The target was the Hpt domain protein from Marinomonas.

Target sequence: MTSTAKQFDYHDFKWRLGENTELMKVVVSEFLNEAYSFLEAIEDEVTAKNWNQVAPLAHKVKGASSEVSSLYLPSLAKKLELAARDELVDEVLLYKADLKKHFDALAEEMRVEFDL

Starting binder: QETIEELYELFRRLLAAYNNGEISYEEFEFEARELHERMIEVLEEEEEDDEDYYALYRLFLIIMRYFEELRRRQ

The predicted pose of the binder on its target:
Amino acid sequence: MTSTAKQFDYHDFKWRLGENTELMKVVVSEFLNEAYSFLEAIEDEVTAKNWNQVAPLAHKVKGASSEVSSLYLPSLAKKLELAARDELVDEVLLYKADLKKHFDALAEEMRVEFDL
Amino acid sequence: QETIEELYELFRRLLAAYNNGEISYEEFEFEARELHERMIEVLEEEEEDDEDYYALYRLFLIIMRYFEELRRRQ
């Protein structure tokens, strides 16, 4: 098996929540709604060229995705945050796209895992 | 002295004990409230730049809201 198919560490997430699987489903549901909202806001701020507003949104994605033991989103969100802080437009566009792609994959995996 | 990570680990153990039936809801709620107060004290004394640092505190709050809603429905 390869780690590239997995988007989050299910067992670490379960351990964090005291092995309570109903709680896992609740937390995932809230994460998906919240992260989607942050990603939409990032799209809007990039379109408006408000780089100083992109960084704090990326920071929030990093925190939220860490809560659910995401394997890839925290580092991608950090890269986006730093690129936005430095107003490196090409990197902002690259990491925004990568972040969205990995979020979509994570969301699909979580929806299947938790029957959402 | 205490960190959010250490306090969350205590909470995780408390949560597991409740899930296993080792403590009552009343015991769980009381101890969780004590941990919450200690987390607030830590957060008031810590630098606040790192969102990862606050992620565990936010998770604690989400979990406590879940149990409050469950109790309200009973």

All structures and binding outcomes described here were computed predictions, not measurements.

The first variant carried the binder substitutions Arg12Asp, Asn19Tyr, Asp50Ala and Ala55Lys, and its predicted binding was far weaker than that of the starting design, which remained the running best. In the binder's first helix, Arg12 had rested against target Trp15 and Arg16, while Asn19 had hydrogen-bonded to target Asn20 and the Gly18 backbone. Ala55, in the third helix, had met target Glu67, and the loop residue Asp50 had no lasting partner. The variant could not be placed reliably on the target, leaving the cause unresolved.

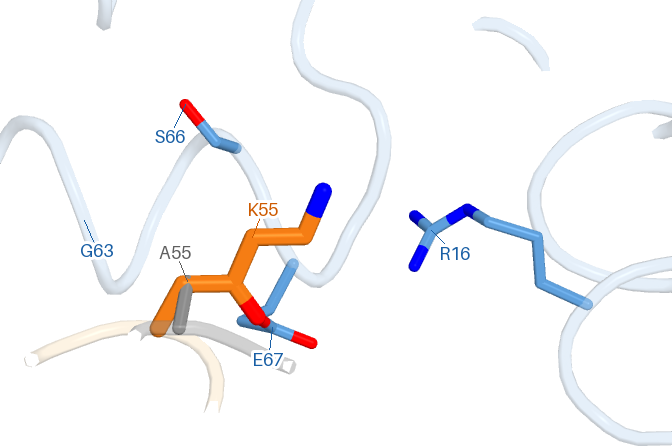
Ala55Lys, with the old side chain gray, the new one orange, and target Arg16, Gly63, Ser66 and Glu67 blue. Dashes in these pictures mark polar contacts in a single prediction; some don't hold up in repeat predictions, and the text doesn't count them.

Arg12Asn, Glu51Gln, Leu56Ile and Leu59Val also made predicted binding far weaker. Binder Leu59, in the third helix, had nestled against target Leu17 and Val27, whereas Glu51 and Leu56 had only grazed the target. No dependable complex emerged; a shorter valine may have left that hydrophobic patch poorly covered.

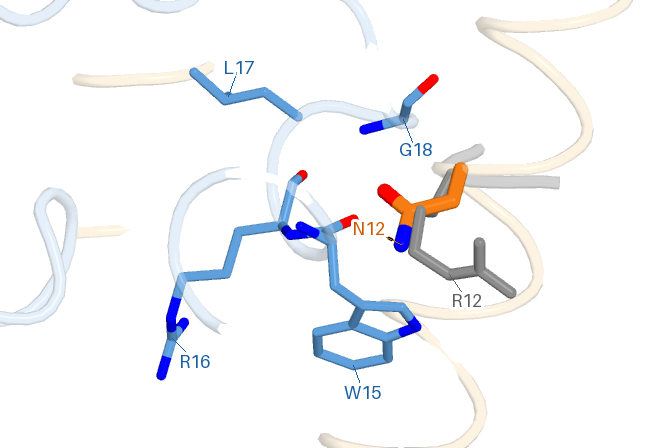
Arg12Asn with target Trp15, Arg16, Leu17 and Gly18.

With Glu9Leu, Ala16His, Leu56Tyr and Arg58Lys, predicted binding was essentially unchanged, and the substitutions were not kept. Binder Leu9 still lay against target Trp15, His16 reached target Glu19 as well as Gly18, and Tyr56 stayed marginal. Lys58 kept the salt bridge to target Glu34 but lost the one to Glu67, so small gains and losses may have cancelled.

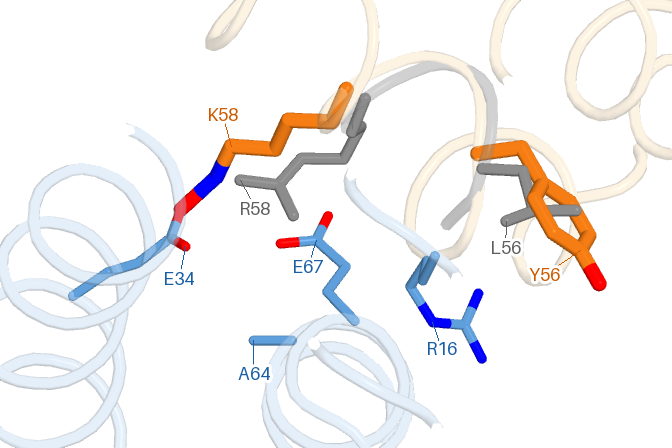
Arg58Lys and Leu56Tyr with target Arg16, Glu34 and Glu67.

Combining Asn19Met, Glu51His, Asp52Tyr and Leu59Phe gave much weaker predicted binding, with no trustworthy binding geometry. Methionine lacked the amide that had served binder position 19 in hydrogen bonding, and phenylalanine may have been too bulky against target Leu17 and Val27.

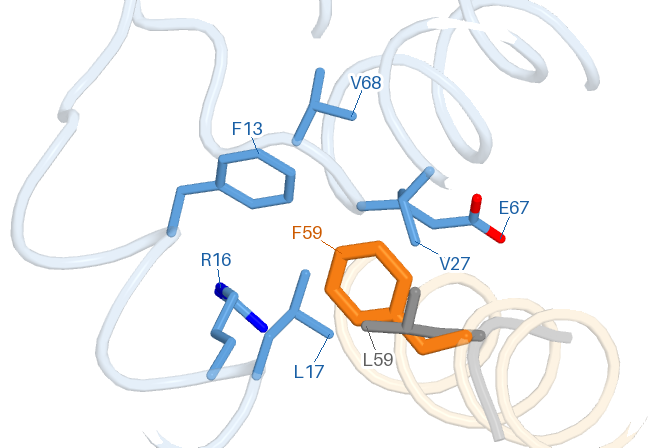
Leu59Phe with target Arg16, Leu17, Val27 and Glu67.

Leu15Met, Ile63Val and Phe67Ile led to weaker predicted binding. Binder Met15 kept target Leu17 but lost Gly18, the shorter Val63 kept target Leu23 but lost Leu17, and Ile67 gave up a faint contact with target Asn20. All three remained hydrophobic, which suggested that shape mattered too.

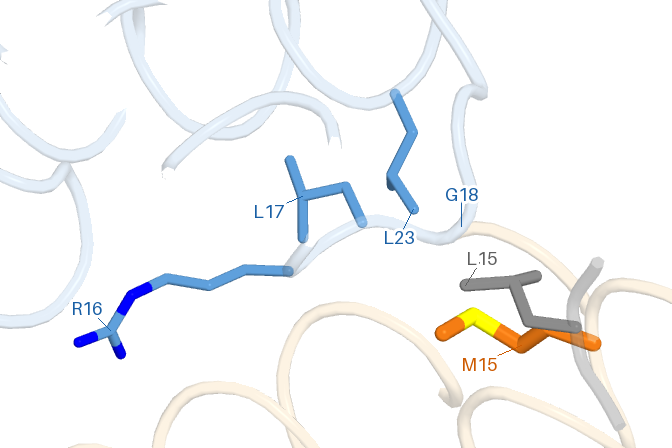
Leu15Met with target Arg16, Leu17, Gly18 and Leu23.

For Arg12Tyr, Asp49Asn, Leu59Asn and Tyr66Phe, predicted binding was far weaker and the binder's placement uncertain. Binder Tyr66 had covered target Leu23 and Val26, and phenylalanine retained the ring. A polar Asn59 facing hydrophobic target side chains seemed a likelier liability, though it was not tested alone.

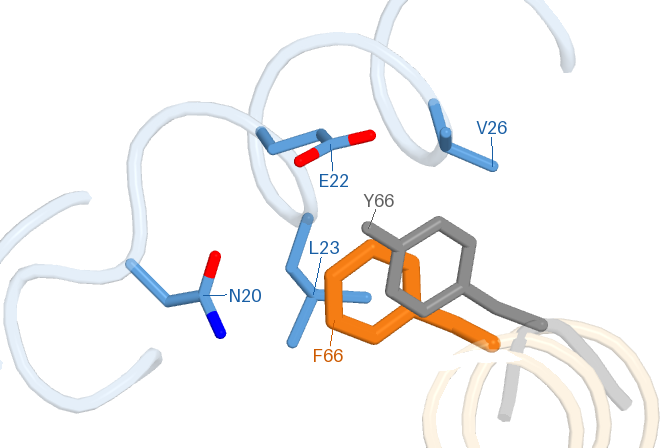
Tyr66Phe with target Asn20, Glu22, Leu23 and Val26.

The variant bearing Glu51Ser, Asp52Lys and Ile63Leu showed much weaker predicted binding. The two binder acids had merely brushed target His59 and Ser66, while Ile63 had fitted against target Leu17 and Leu23. Without a reliable complex, the effects of altered charge and altered branching could not be separated.

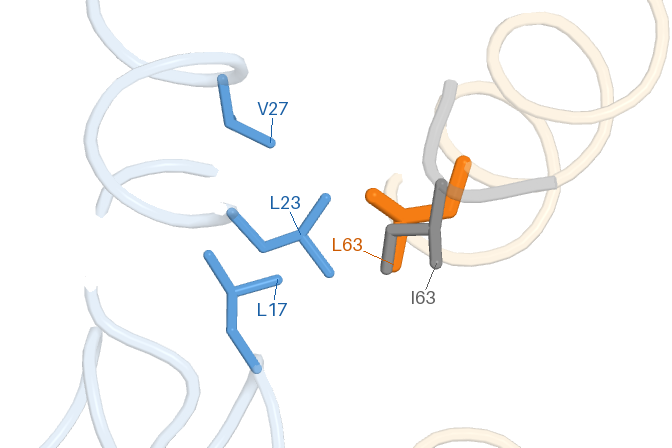
Ile63Leu with target Leu17, Leu23 and Val27.

Leu59Val, Ile63Arg and Phe67Arg together left predicted binding far weaker, with no settled arrangement of the chains. Both binder side chains at 59 and 63 had contacted target Leu17. Shortening one and charging the other plausibly spoiled this packing, since burying an unpaired charge is costly.

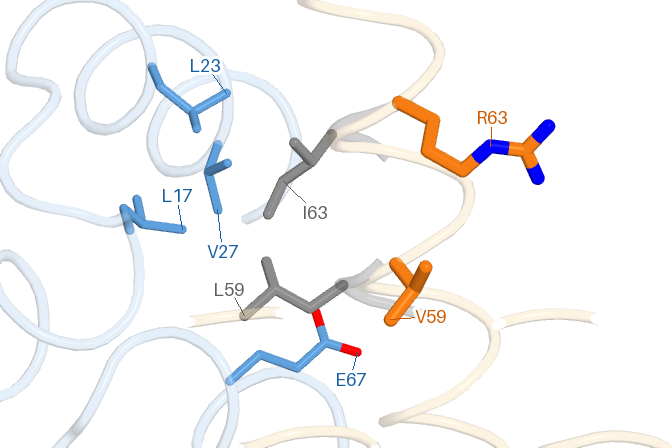
Leu59Val and Ile63Arg, overlaid on the earlier design's pose, with target Leu17, Leu23 and Val27.

After Leu15Ala, Ala16Val, Glu51Leu and Leu59Phe, predicted binding was again far weaker. Binder Leu15 and Leu59 had both leaned on target Leu17, from different helices. Trimming one and enlarging the other may have upset that fit, but there was no credible complex to inspect.

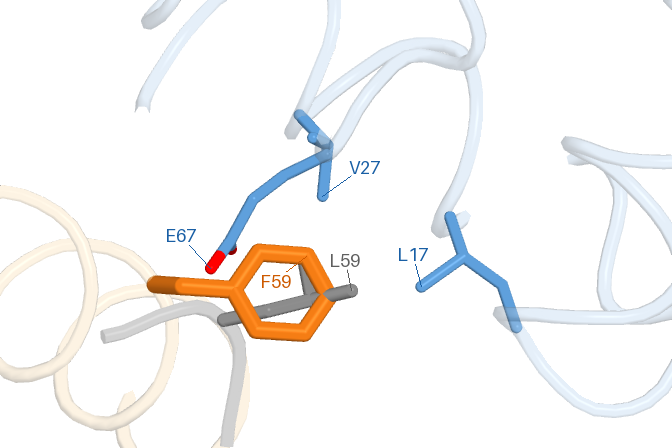
Leu59Phe with target Leu17, Val27 and Glu67.

Tyr8Phe, Arg12Phe and Glu51Ser produced weaker predicted binding. Lacking a hydroxyl, binder Phe8 lost the hydrogen bond to the target Arg16 backbone. Phe12 only skimmed target Arg16 and Leu17, where arginine had packed against Trp15 and Arg16. Ser51 stayed as marginal as glutamate beside target His59, pointing to the first helix as the likelier cause.

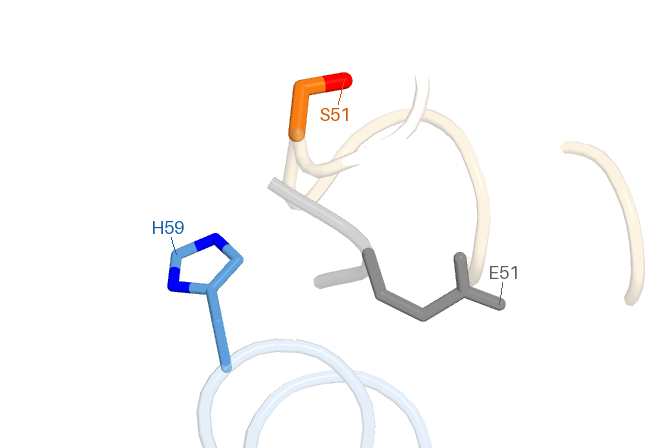
Glu51Ser with target His59, the old binder overlaid on the new pose.

With Glu51Asp, Leu56Val, Leu59Phe and Ile62Thr, predicted binding became much weaker, and no reliable placement was found. Of the binder residues replaced, only Leu59 had been firmly engaged, making it the main suspect. Ile62 had sat loosely near target Val27, Glu30 and Glu67.

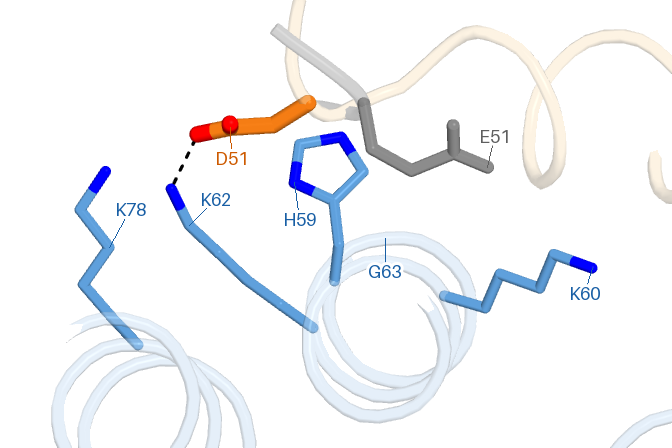
Glu51Asp with target His59, Lys60, Lys62 and Gly63.

Arg12Tyr, Ala16Phe, Glu51Asp and Ala55Val resulted in weaker predicted binding. Binder Tyr12 hydrogen-bonded to target Arg16 and Glu67, Phe16 stayed on Gly18, Asp51 settled against His59, and Val55 added Gly63. However, binder Tyr8 lost its backbone hydrogen bond and Leu59 left target Leu17, losses that may have outweighed the gains.

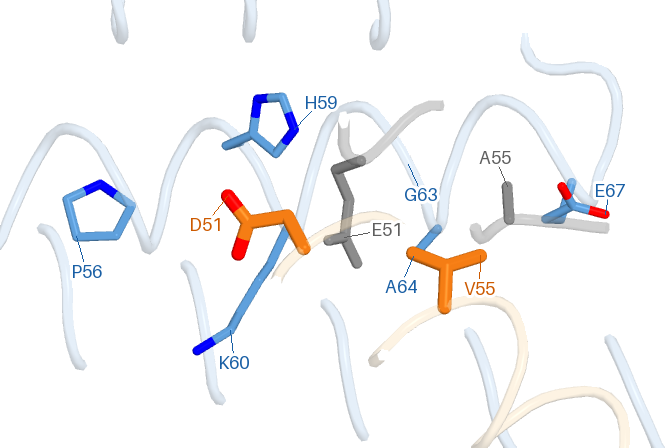
Glu51Asp and Ala55Val with target His59, Gly63 and Glu67.

The variant with Asn19Gln, Ile62Arg and Glu69Arg had far stronger predicted binding and became the running best. In the binder's third helix, Arg62 replaced a loosely engaged isoleucine and formed salt bridges with target Glu30, Glu34 and Glu67. Arg69 also paired with Glu30, where glutamate had found no steady partner. Binder Gln19 preserved the hydrogen bonds to target Gly18 and Asn20. Charge complementarity with the acidic patch was the probable explanation, although no substitution was isolated.

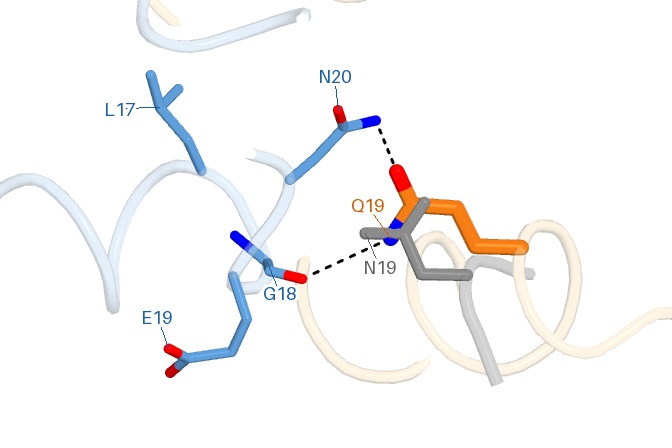
Asn19Gln with target Leu17, Gly18, Glu19 and Asn20.

On this new background, Leu15Arg, Asp49Phe, Leu59Glu and Tyr66Phe made predicted binding far weaker. Binder Leu59 had lain against target Arg16 and Leu17, with Leu15 lightly touching Leu17 too. The complex became uncertain, perhaps because charged groups now flanked that hydrophobic target residue.

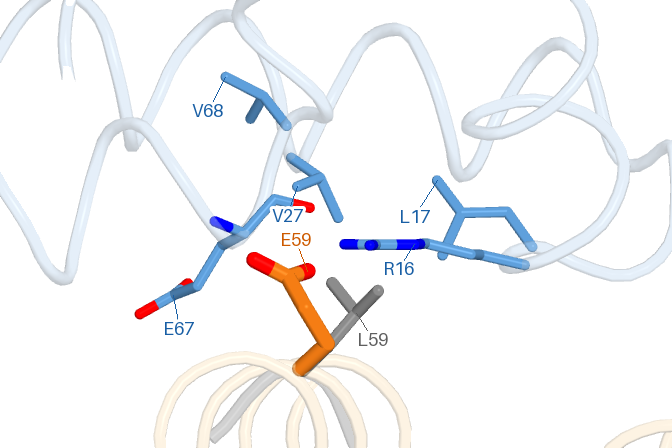
Leu59Glu, overlaid on the earlier design's pose, with target Arg16, Leu17, Val27 and Glu67.

Leu15Trp, Gln19Ser, Asp49Glu and Leu59Phe likewise gave much weaker predicted binding and no dependable geometry. Large aromatic rings may have crowded target Leu17, and serine may have been too short to reproduce the hydrogen bonds of binder Gln19.

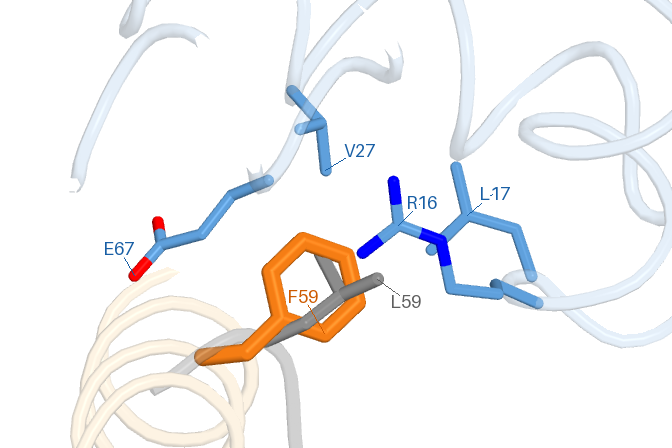
Leu59Phe with target Arg16, Leu17, Val27 and Glu67.

For Glu9Ala, Ala16Val, Glu51Val and Arg58Asn, predicted binding was stronger, and this variant became the running best. Binder Val16 reached target Gly18, which alanine had no longer held steadily, and Arg12 gained a salt bridge to target Glu19. Ala9 remained peripheral, and Val51 kept the contact with target Lys62. Asn58 still touched target Glu67 but gave up its salt bridge and a hydrogen bond to the Gly63 backbone, a loss perhaps affordable because binder Arg62 also paired with Glu67.

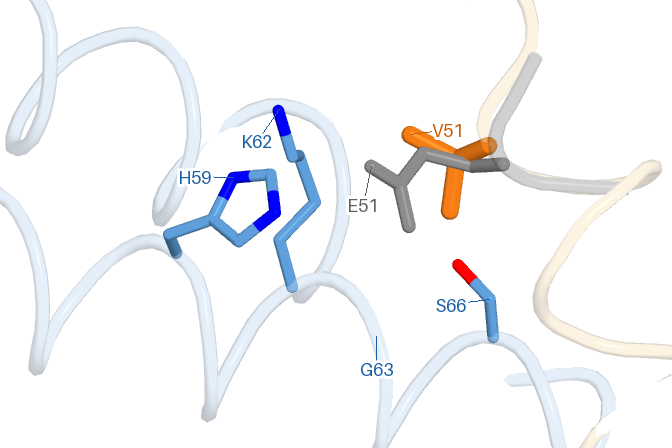
Glu51Val with target His59, Lys62, Gly63 and Ser66.

Tyr8Leu, Ala55Val, Asn58Leu and Arg62Ser yielded far weaker predicted binding than the running best, and the binder shifted on the target. Binder Ser62 lost the salt bridges to the acidic patch, and Leu8 lost the hydrogen bond to the target Arg16 backbone. Val55 and Leu58 both left target Glu67. Removing polar anchors from both helices probably allowed the movement.

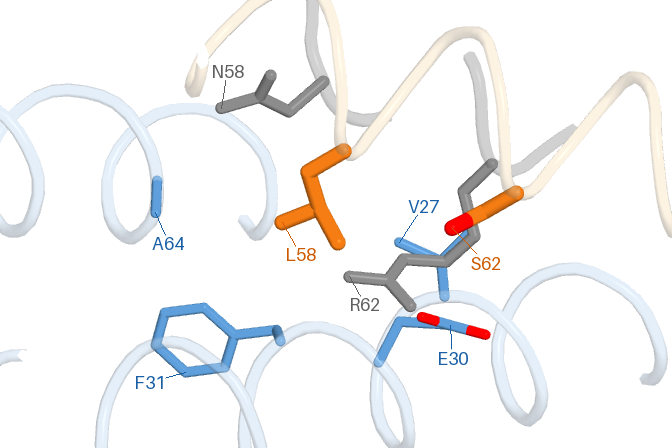
Arg62Ser and Asn58Leu with target Val27, Glu30, Phe31 and Ala64, the old binder overlaid on the new pose.

The best design overall carried Glu9Ala, Ala16Val, Asn19Gln, Glu51Val, Arg58Asn, Ile62Arg and Glu69Arg. Its interface was modelled with confidence, and its predicted binding was far stronger than that of the starting design.

Final binder: QETIEELYALFRRLLVAYQNGEISYEEFEFEARELHERMIEVLEEEEEDDVDYYALYNLFLRIMRYFERLRRRQ

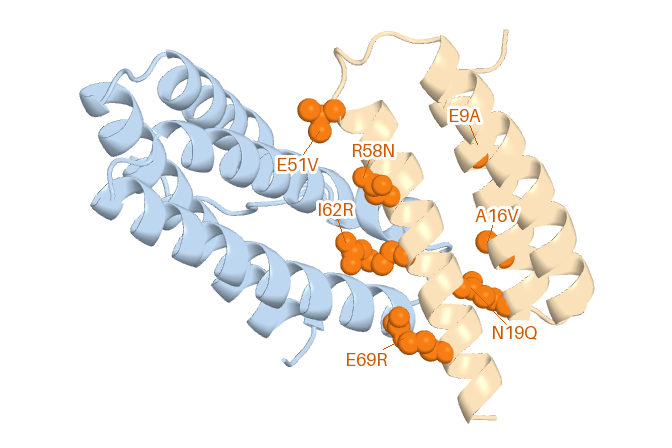
The final complex, with the target pale blue, the binder pale orange and side chains differing from the start as orange spheres.

The predictions favored a binder that covered the target's hydrophobic patch and matched the acids beside it. Binder Leu15, Leu59 and Ile63 supplied aliphatic packing around target Leu17, with Tyr66 against target Leu23 and Val26. Long, positive side chains at binder positions 62 and 69 served the patch formed by target Glu30, Glu34 and Glu67. The first helix held target Trp15 to Asn20 through a tyrosine hydroxyl at 8, arginine at 12 and an amide at 19. Binder positions 9, 16, 51 and 58 were more accommodating.

Because substitutions always came in groups, these individual preferences remained inferences. The predictions argued most consistently against replacing binder Leu59, whether with a smaller, aromatic, polar or charged residue. They also disfavored reshaping or charging positions 15 and 63, replacing Tyr8 or Arg12, and giving up the positive charge at 62.